# Minibinder design against a DUF2622 domain-containing protein

The target was a DUF2622 domain-containing protein from Enterobacterales.

Target sequence: MNMPTYLARVELYNAEPEDYEGLHKYMLSLGFRRTIPHGDGSYNQLPDGTYVSEKGGDIYQIRSQISDYADRLSRYRASVFVCEFSQCAWYLYPAKTR

Starting binder: MSEAEKKAIEILEEEVKEPFYLKIERVGNEYWLAATAKSDPRKVGAVVVDIEQDKIVEASDIN

Folding the sequences together gives this model.
Amino acid sequence: MNMPTYLARVELYNAEPEDYEGLHKYMLSLGFRRTIPHGDGSYNQLPDGTYVSEKGGDIYQIRSQISDYADRLSRYRASVFVCEFSQCAWYLYPAKTR
Amino acid sequence: MSEAEKKAIEILEEEVKEPFYLKIERVGNEYWLAATAKSDPRKVGAVVVDIEQDKIVEASDIN
């Protein structure tokens, strides 16, 4: 079972929908997804601005990389929070199939 | 390659629109495909494929 290692919460200020699309694209390329797999094979949608990753790496570098990109999309410096976790529990709605 | 993997590559080609490095990584029951444009390391795309279900579960081209 693949457990996500980091949680990131990112908030952009006065950003347009296409800025959020760019953020999601960049985050996914860093290994940060917006869905979380369930043991039953389903995928569930994380709340807005919430990402999880199991790629690991240096947490301070990860936060900096996210800020470098997000700050260019946000009117003023984006809020970026990254933490490592060993357990999570959730109630989420199914993500849409592609 | 599976059908979902072929579609994932097509998505990356449409998103990046120029030559790119492609990395495919297996994480559990998923393939993570990542593209990085050769001209600009900040121009990226990614797609996640569920192996057993042979479907794309997350992609950078999502509106």
């Amino acid at each position: 079972m693949n457990m996500p290692t980091y949680l990131a919460r990112v908030e952009l200020y006065n950003a347009e929908p296409e800025d959020y699309e760019g953020l999601h694209k960049y985050m996914l390329s860093l290994g940060f997804r917006r869905t979380i797999p369930h043991g039953d094979g389903s995928y569930n949608q994380l709340p807005d601005g919430t990402y999880v990753s199991e790629k690991g790496g240096d947490i301070y570098q990860i936060r900096s990389q996210i800020s470098d990109y997000a700050d260019r999309l946000s009117r003023y410096r984006a809020s970026v929070f990254v933490c490592e976790f060993s357990q999570c529990a959730w109630y989420l709605y199914p993500a849409k199939t592609r | 390659m599976s059908e979902a993997e072929k579609k994932a590559i097509e998505i990356l080609e449409e998103e990046v629109k120029e030559p790119f490095y492609l990395k495919i990584e297996r994480v559990g029951n998923e393939y993570w495909l990542a593209a990085t444009a050769k001209s600009d390391p900040r121009k990226v795309g990614a797609v996640v494929v569920d192996i057993e279900q042979d479907k794309i579960v997350e992609a950078s081209d999502i509106n």

Nothing was measured in the lab; all structures and effects on binding were predicted by a model.

## The binder's strands

The model's guess was that I56Q left binding about unchanged. On the binder's strand 4, Gln56 lay against target Arg98 as Ile56 had, and the two backbones formed a hydrogen bond. Contacts elsewhere were both gained and lost, the losses including binder Glu15's salt bridge to target Lys25. The starting design was kept.

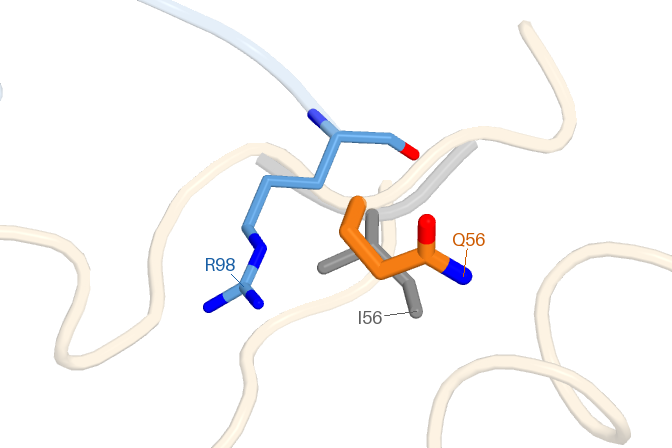
I56Q beside target Arg98, with the old side chain in gray, the new one in orange and the target in blue. Only one of the repeated predictions is pictured each time, with dashes for its possible hydrogen bonds; the text follows the consensus of the predictions, so the two can differ.

The main point about W32I was that it weakened the predicted interaction. Trp32, on strand 2, had rested on target Leu28, Gly31 and Arg33, whereas the Ile32 variant could not be placed reliably. A small branched side chain probably could not cover the surface that the broad indole ring did. Trp32 stayed.

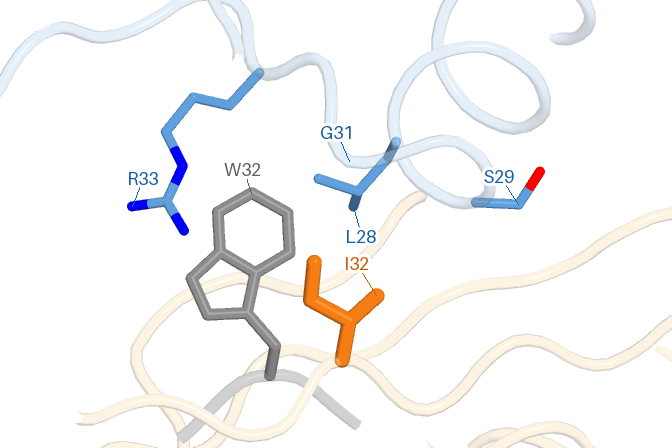
W32I with target Leu28, Ser29, Gly31 and Arg33.

On this prediction, A59H made binding weaker. Ala59, on strand 4, had only grazed target Leu28 and Arg98, and with histidine the binder's placement became uncertain. There may have been too little room for a ring, and alanine was retained.

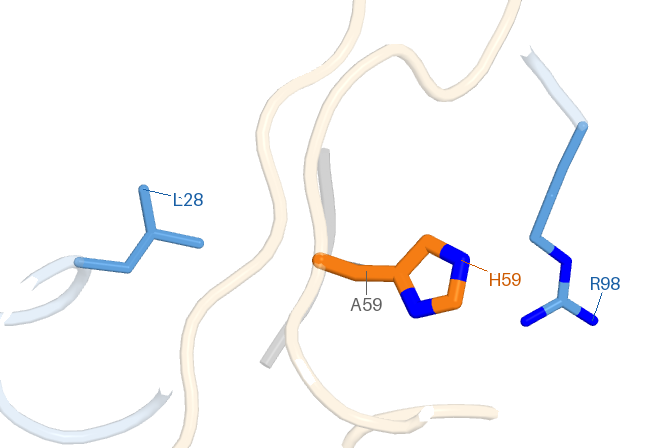
A59H with target Leu28 and Arg98.

As for V48L, the binder ended up binding better in the model. Val48, on strand 3, had scarcely reached target Leu28 and Arg33, while Leu48 settled against Arg33. Arginine has a hydrocarbon stem beneath its charged tip, and leucine's extra length plausibly brought it within reach. This variant became the best design so far.

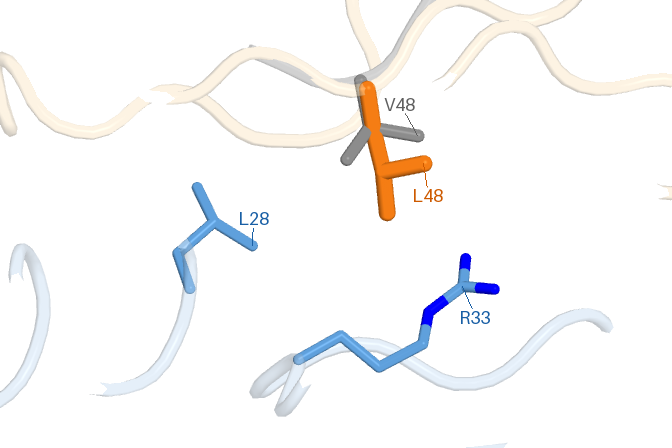
V48L with target Leu28 and Arg33.

Taken alone, V57F was expected to make binding far weaker than in the best design so far. Val57, on strand 4, had sat against target Thr35 and Tyr43. Phe57 kept Tyr43 but exchanged Thr35 for Thr97, and binder Lys7 came near the like charge of target Arg98. The site seemed to suit a compact side chain, though these contacts did not fully explain so large a loss. Val57 remained.

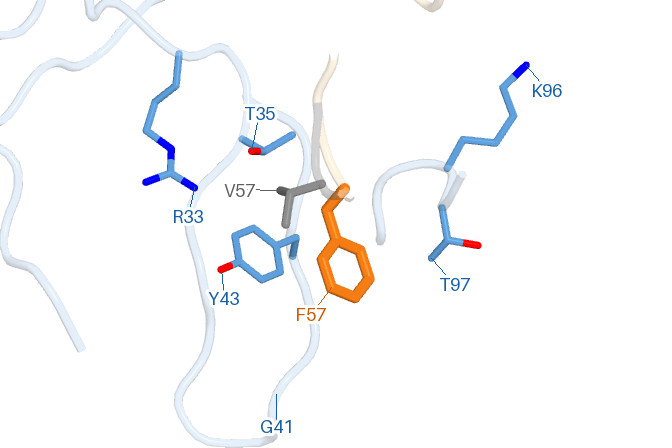
V57F with target Arg33, Thr35, Gly41, Tyr43, Lys96 and Thr97.

## Binder loops and neighboring strands

The computed estimate was that L48M/I62M left binding much the same. Met48 leaned on target Arg33 as leucine had, and Met62, in the binder's terminal loop, made fuller contact with target Arg98 than Ile62. However, binder Trp32 lost target Leu28, and binder Ile56 lost a backbone hydrogen bond to Arg98. Gains and losses may have cancelled, and neither mutation was kept.

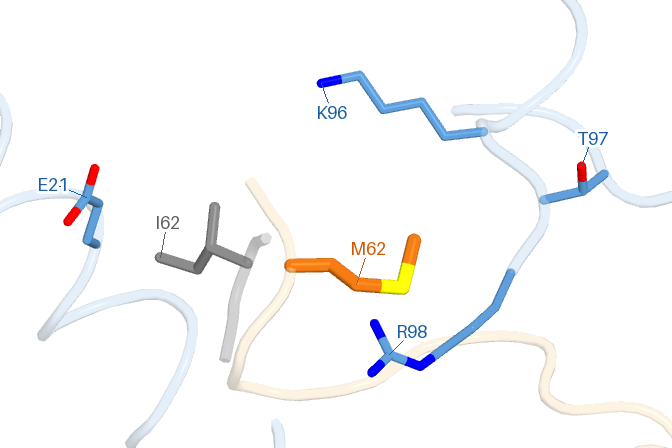
I62M with target Glu21, Lys96, Thr97 and Arg98.

The thing to know about R42F was that it strengthened the modelled interaction. Arg42, in a binder loop, had held its positive charge close to target Arg72. Phe42 instead nestled among target Tyr26, Asp68, Tyr69 and Arg72, and binder Val44 gained contact with target Lys25 and Tyr26. The mutation probably both relieved repulsion and supplied a ring suited to a tyrosine-rich patch. It joined V48L in the best design so far.

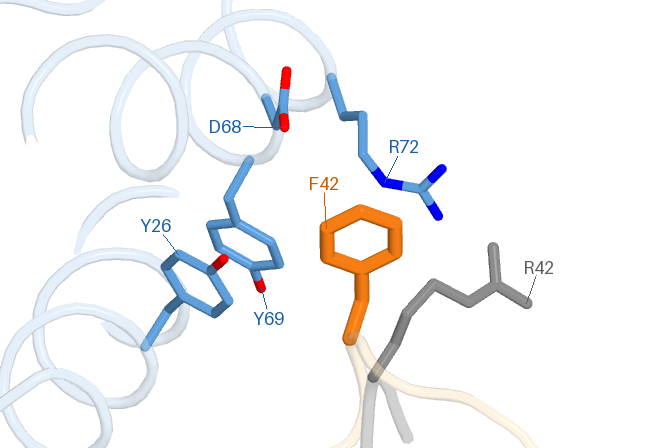
R42F with target Tyr26, Asp68, Tyr69 and Arg72.

According to the prediction, K55E/E58Q made binding far weaker. Both positions lay on strand 4, where Lys55 had touched target Arg98. Binder Glu58 had fitted against target Leu28, Arg33 and Arg34, hydrogen bonding to the backbone of Arg34 and Thr35 and to the Thr35 side chain. The variant had no dependable placement and was dropped. An amide might serve that network less well than a carboxylate, but the two mutations were not separated.

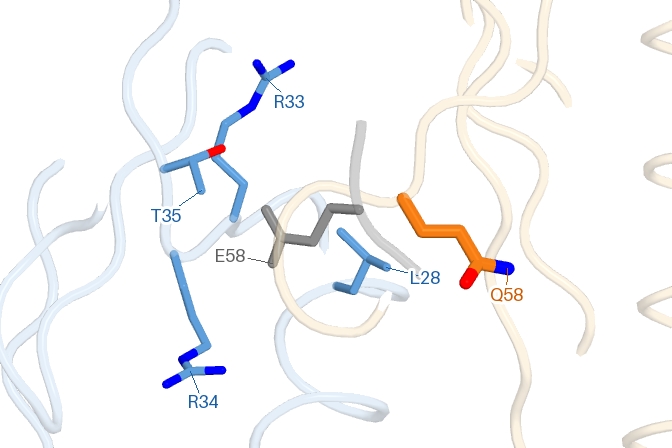
E58Q with target Leu28, Arg33, Arg34 and Thr35.

## Binder strand 3, from target Lys25 to Tyr43

With G45A, the binder was predicted to bind about as well as before. Gly45 had brushed target Lys25 and Ser29, and Ala45 made no consistent contact. Binder Glu15 and Val44 lost touch with Lys25, and binder Phe42 with target Asp68, at no evident cost. Glycine was kept.

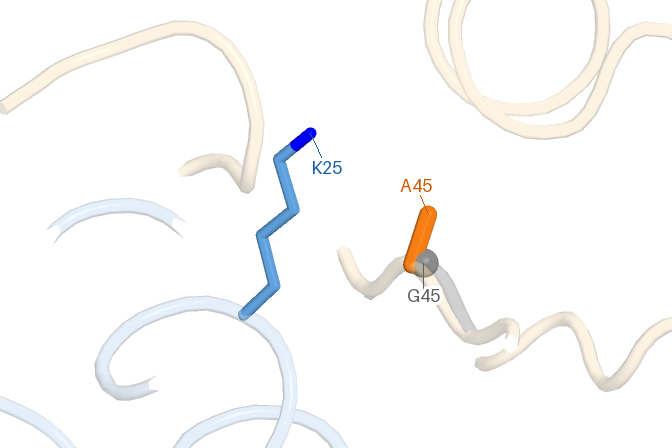
G45A with target Lys25.

Taken as a pair, A46T/D50E gave far looser predicted binding than the best design so far. Ala46 had lain against target Leu28 and Ser29, and Thr46 kept only Leu28. Binder Asp50 had touched and hydrogen bonded to target Tyr43, whereas the longer Glu50 found no stable partner. The binder shifted, losing contacts that included Leu48 with target Arg33 and Gln53 with the backbone of target Gly41. Either enlargement could have disturbed a close fit, and neither was carried forward.

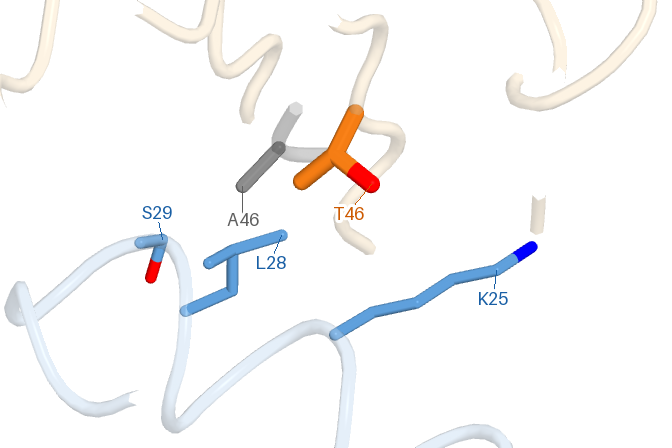
A46T with target Lys25, Leu28 and Ser29.

The model suggested that G45T weakened binding. Thr45 pressed against target Lys25, but binder Glu15 and Val44 lost that residue, and binder Phe42 lost target Tyr26. Alanine had cost the same Lys25 contacts without a penalty, so threonine's branched bulk or the lost Tyr26 contact seemed the likelier cause. Gly45 again stayed.

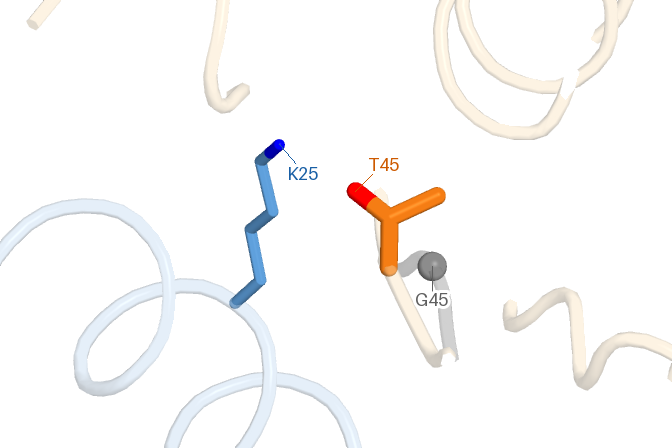
G45T with target Lys25.

The key point about D50Y was that it greatly weakened the predicted interaction. Tyr50 still touched target Tyr43 but lacked aspartate's hydrogen bond to it. The hydrogen bonds from binder Gln53 and Ile56 to the backbones of target Gly41 and Arg98 also disappeared. A short polar side chain apparently offered something that aromatic contact could not replace, and Asp50 was retained.

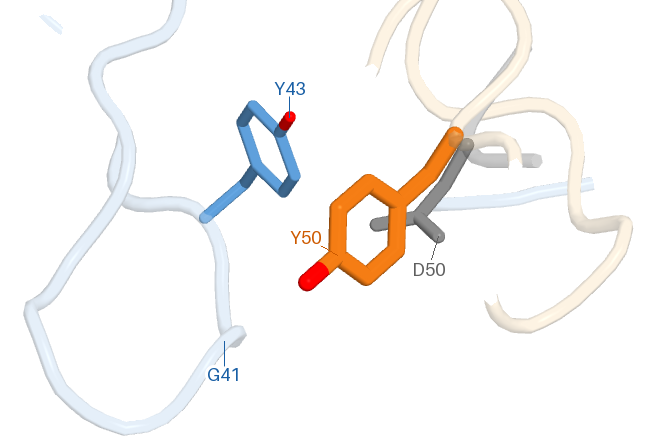
D50Y with target Gly41 and Tyr43.

## Binder strand 4 and the loop contacts

On this prediction, K55Y made binding no different. Lys55 had rested on target Arg98, while Tyr55 lay against target Tyr43 and Thr97. This looked like an even exchange of partners, and it was not adopted.

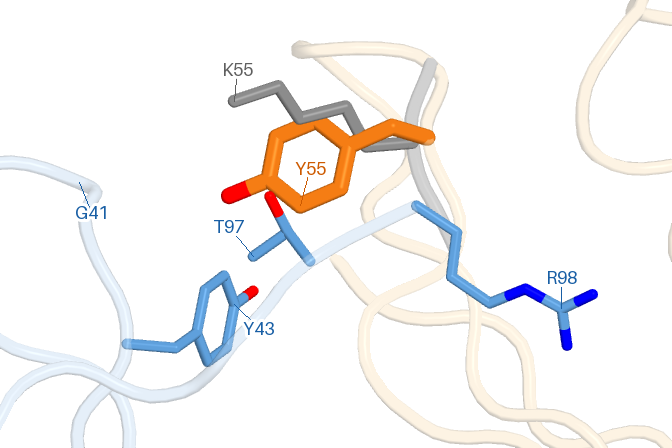
K55Y with target Gly41, Tyr43, Thr97 and Arg98.

As for K55D, modelled binding ended up about where it had been. Asp55 gave up target Arg98 and held no lasting contact. Among other changes, binder Trp32 traded its packing against target Leu28 and Arg33 for Ser29, Leu30 and a hydrogen bond to the Leu28 backbone. Lys55 stayed in the binder, but the tolerance of an acid here pointed to E58Q as the likelier problem in K55E/E58Q.

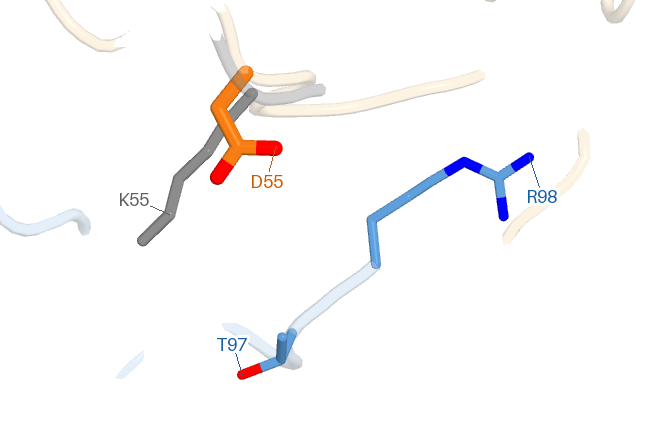
K55D with target Thr97 and Arg98.

Taken as a whole, the D50F/E58P variant was expected to bind far less tightly than the best design so far. It removed the side chains that had hydrogen bonded to target Tyr43, Arg34 and Thr35, and no convincing bound arrangement emerged. Proline, lacking a backbone NH, may also have disrupted strand 4. D50Y had already been very costly, so the loss could not be assigned to proline alone. Both mutations were discarded.

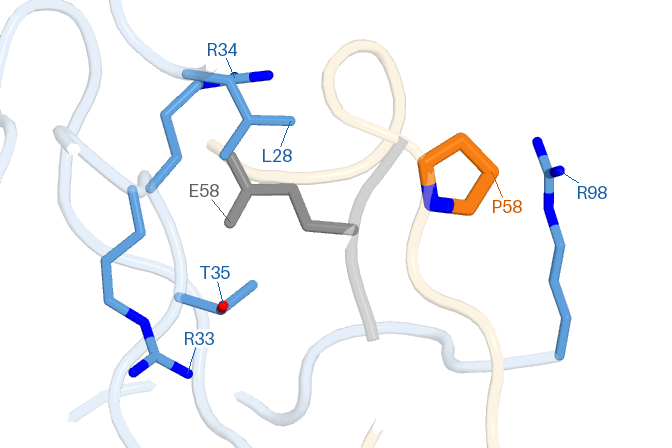
E58P, with the variant laid onto the earlier design's pose, beside target Leu28, Arg33, Arg34, Thr35 and Arg98.

The model's estimate was that F42K/S60T weakened binding. Lys42 gave up phenylalanine's contacts and returned a positive charge to the vicinity of target Arg72, while binder Val44 lost target Lys25 and Tyr26. In the binder's terminal loop, Thr60 kept serine's contact with Lys25 and added target Leu28. The result fitted the preference seen with R42F, although S60T's share was unknown. Neither was kept.

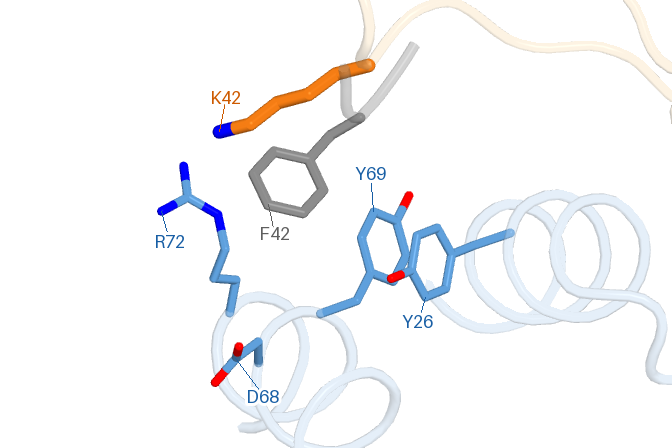
F42K with target Tyr26, Asp68, Tyr69 and Arg72.

## Around target Leu28, Ser29, Arg33 and Glu54

The thing to note about I11L/A46W was that it sharply weakened the computed interaction. Ile11, on the binder's helix, had only skimmed target Arg98, while binder Ala46 had sat against target Leu28 and Ser29. The variant could not be positioned with confidence and was dropped. Crowding by tryptophan was the more plausible cause, though it was not tested alone.

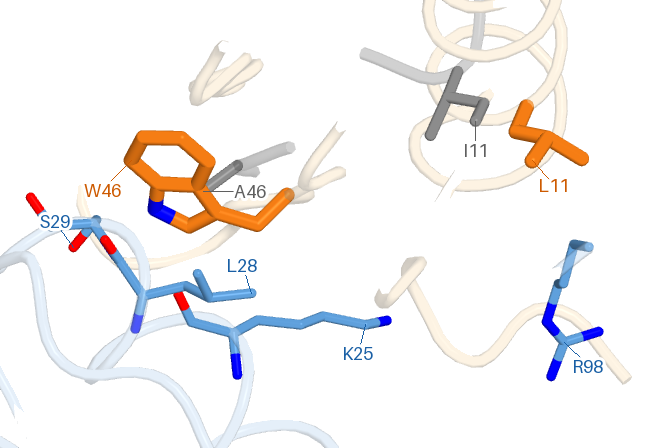
I11L/A46W with target Lys25, Leu28, Ser29 and Arg98.

By the prediction, L48V made binding weaker. Restoring the starting residue on strand 3 replaced leucine's contact with target Arg33 by a marginal approach to Leu28 and Arg33. This supported the idea that reach mattered here, now with Phe42 also in the binder. Leu48 stayed.

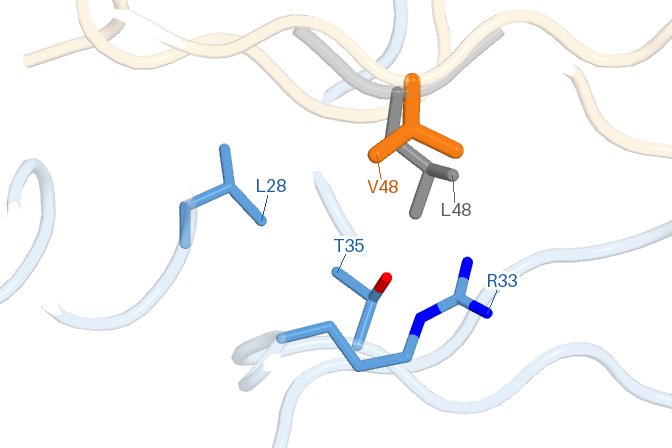
L48V with target Leu28, Arg33 and Thr35.

With G28R/A34V, the binder ended up with better predicted binding. Gly28, in a binder loop, had made no regular contact, whereas Arg28 formed a salt bridge with target Glu54. On strand 2, Val34 rested against target Ser29, which Ala34 had hardly reached. Charge pairing, closer packing or both could have helped, and the two mutations were carried forward together.

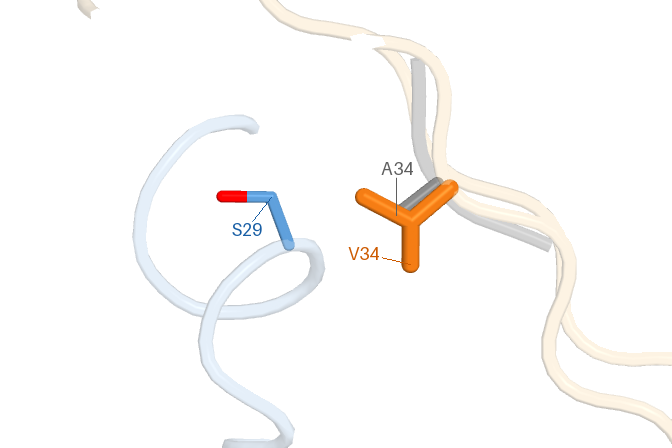
A34V with target Ser29.

## The whole interface

The best design overall carried G28R/A34V/R42F/V48L. It was predicted to bind far better than the starting design, and its interface was modelled with confidence.

Final binder: MSEAEKKAIEILEEEVKEPFYLKIERVRNEYWLVATAKSDPFKVGAVLVDIEQDKIVEASDIN

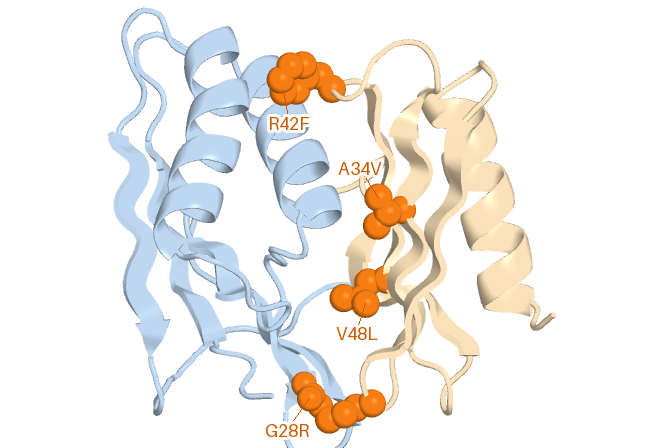
The final complex, with the target in pale blue, the binder in pale orange and the side chains that differ from the start as orange spheres.

The predictions favored a binder sheet with closely sized nonpolar side chains over target Leu28, Ser29 and Arg33: a broad ring at binder position 32, leucine rather than valine at 48, and small residues at 59 and probably 46. Beside it, they preferred compact Val57 against target Tyr43, and an uncharged aromatic at binder position 42 against target Tyr26, Tyr69 and Arg72.

The favored polar contacts came from binder Asp50, bonded to target Tyr43, and probably binder Glu58, bonded to target Arg34 and Thr35, although Glu58 was never mutated alone. Binder Arg28 and Val34, facing target Glu54 and Ser29, were favored as a pair. Binder positions 55 and 56 tolerated the single mutations tried, without predicted gain.

The changes to avoid in the binder, on these predictions, were a positive charge at 42, a smaller branched residue at 32, threonine at 45, and rings at 50, 57 or 59. Variants that enlarged Ala46 or replaced Glu58 also fared poorly, though always alongside another mutation.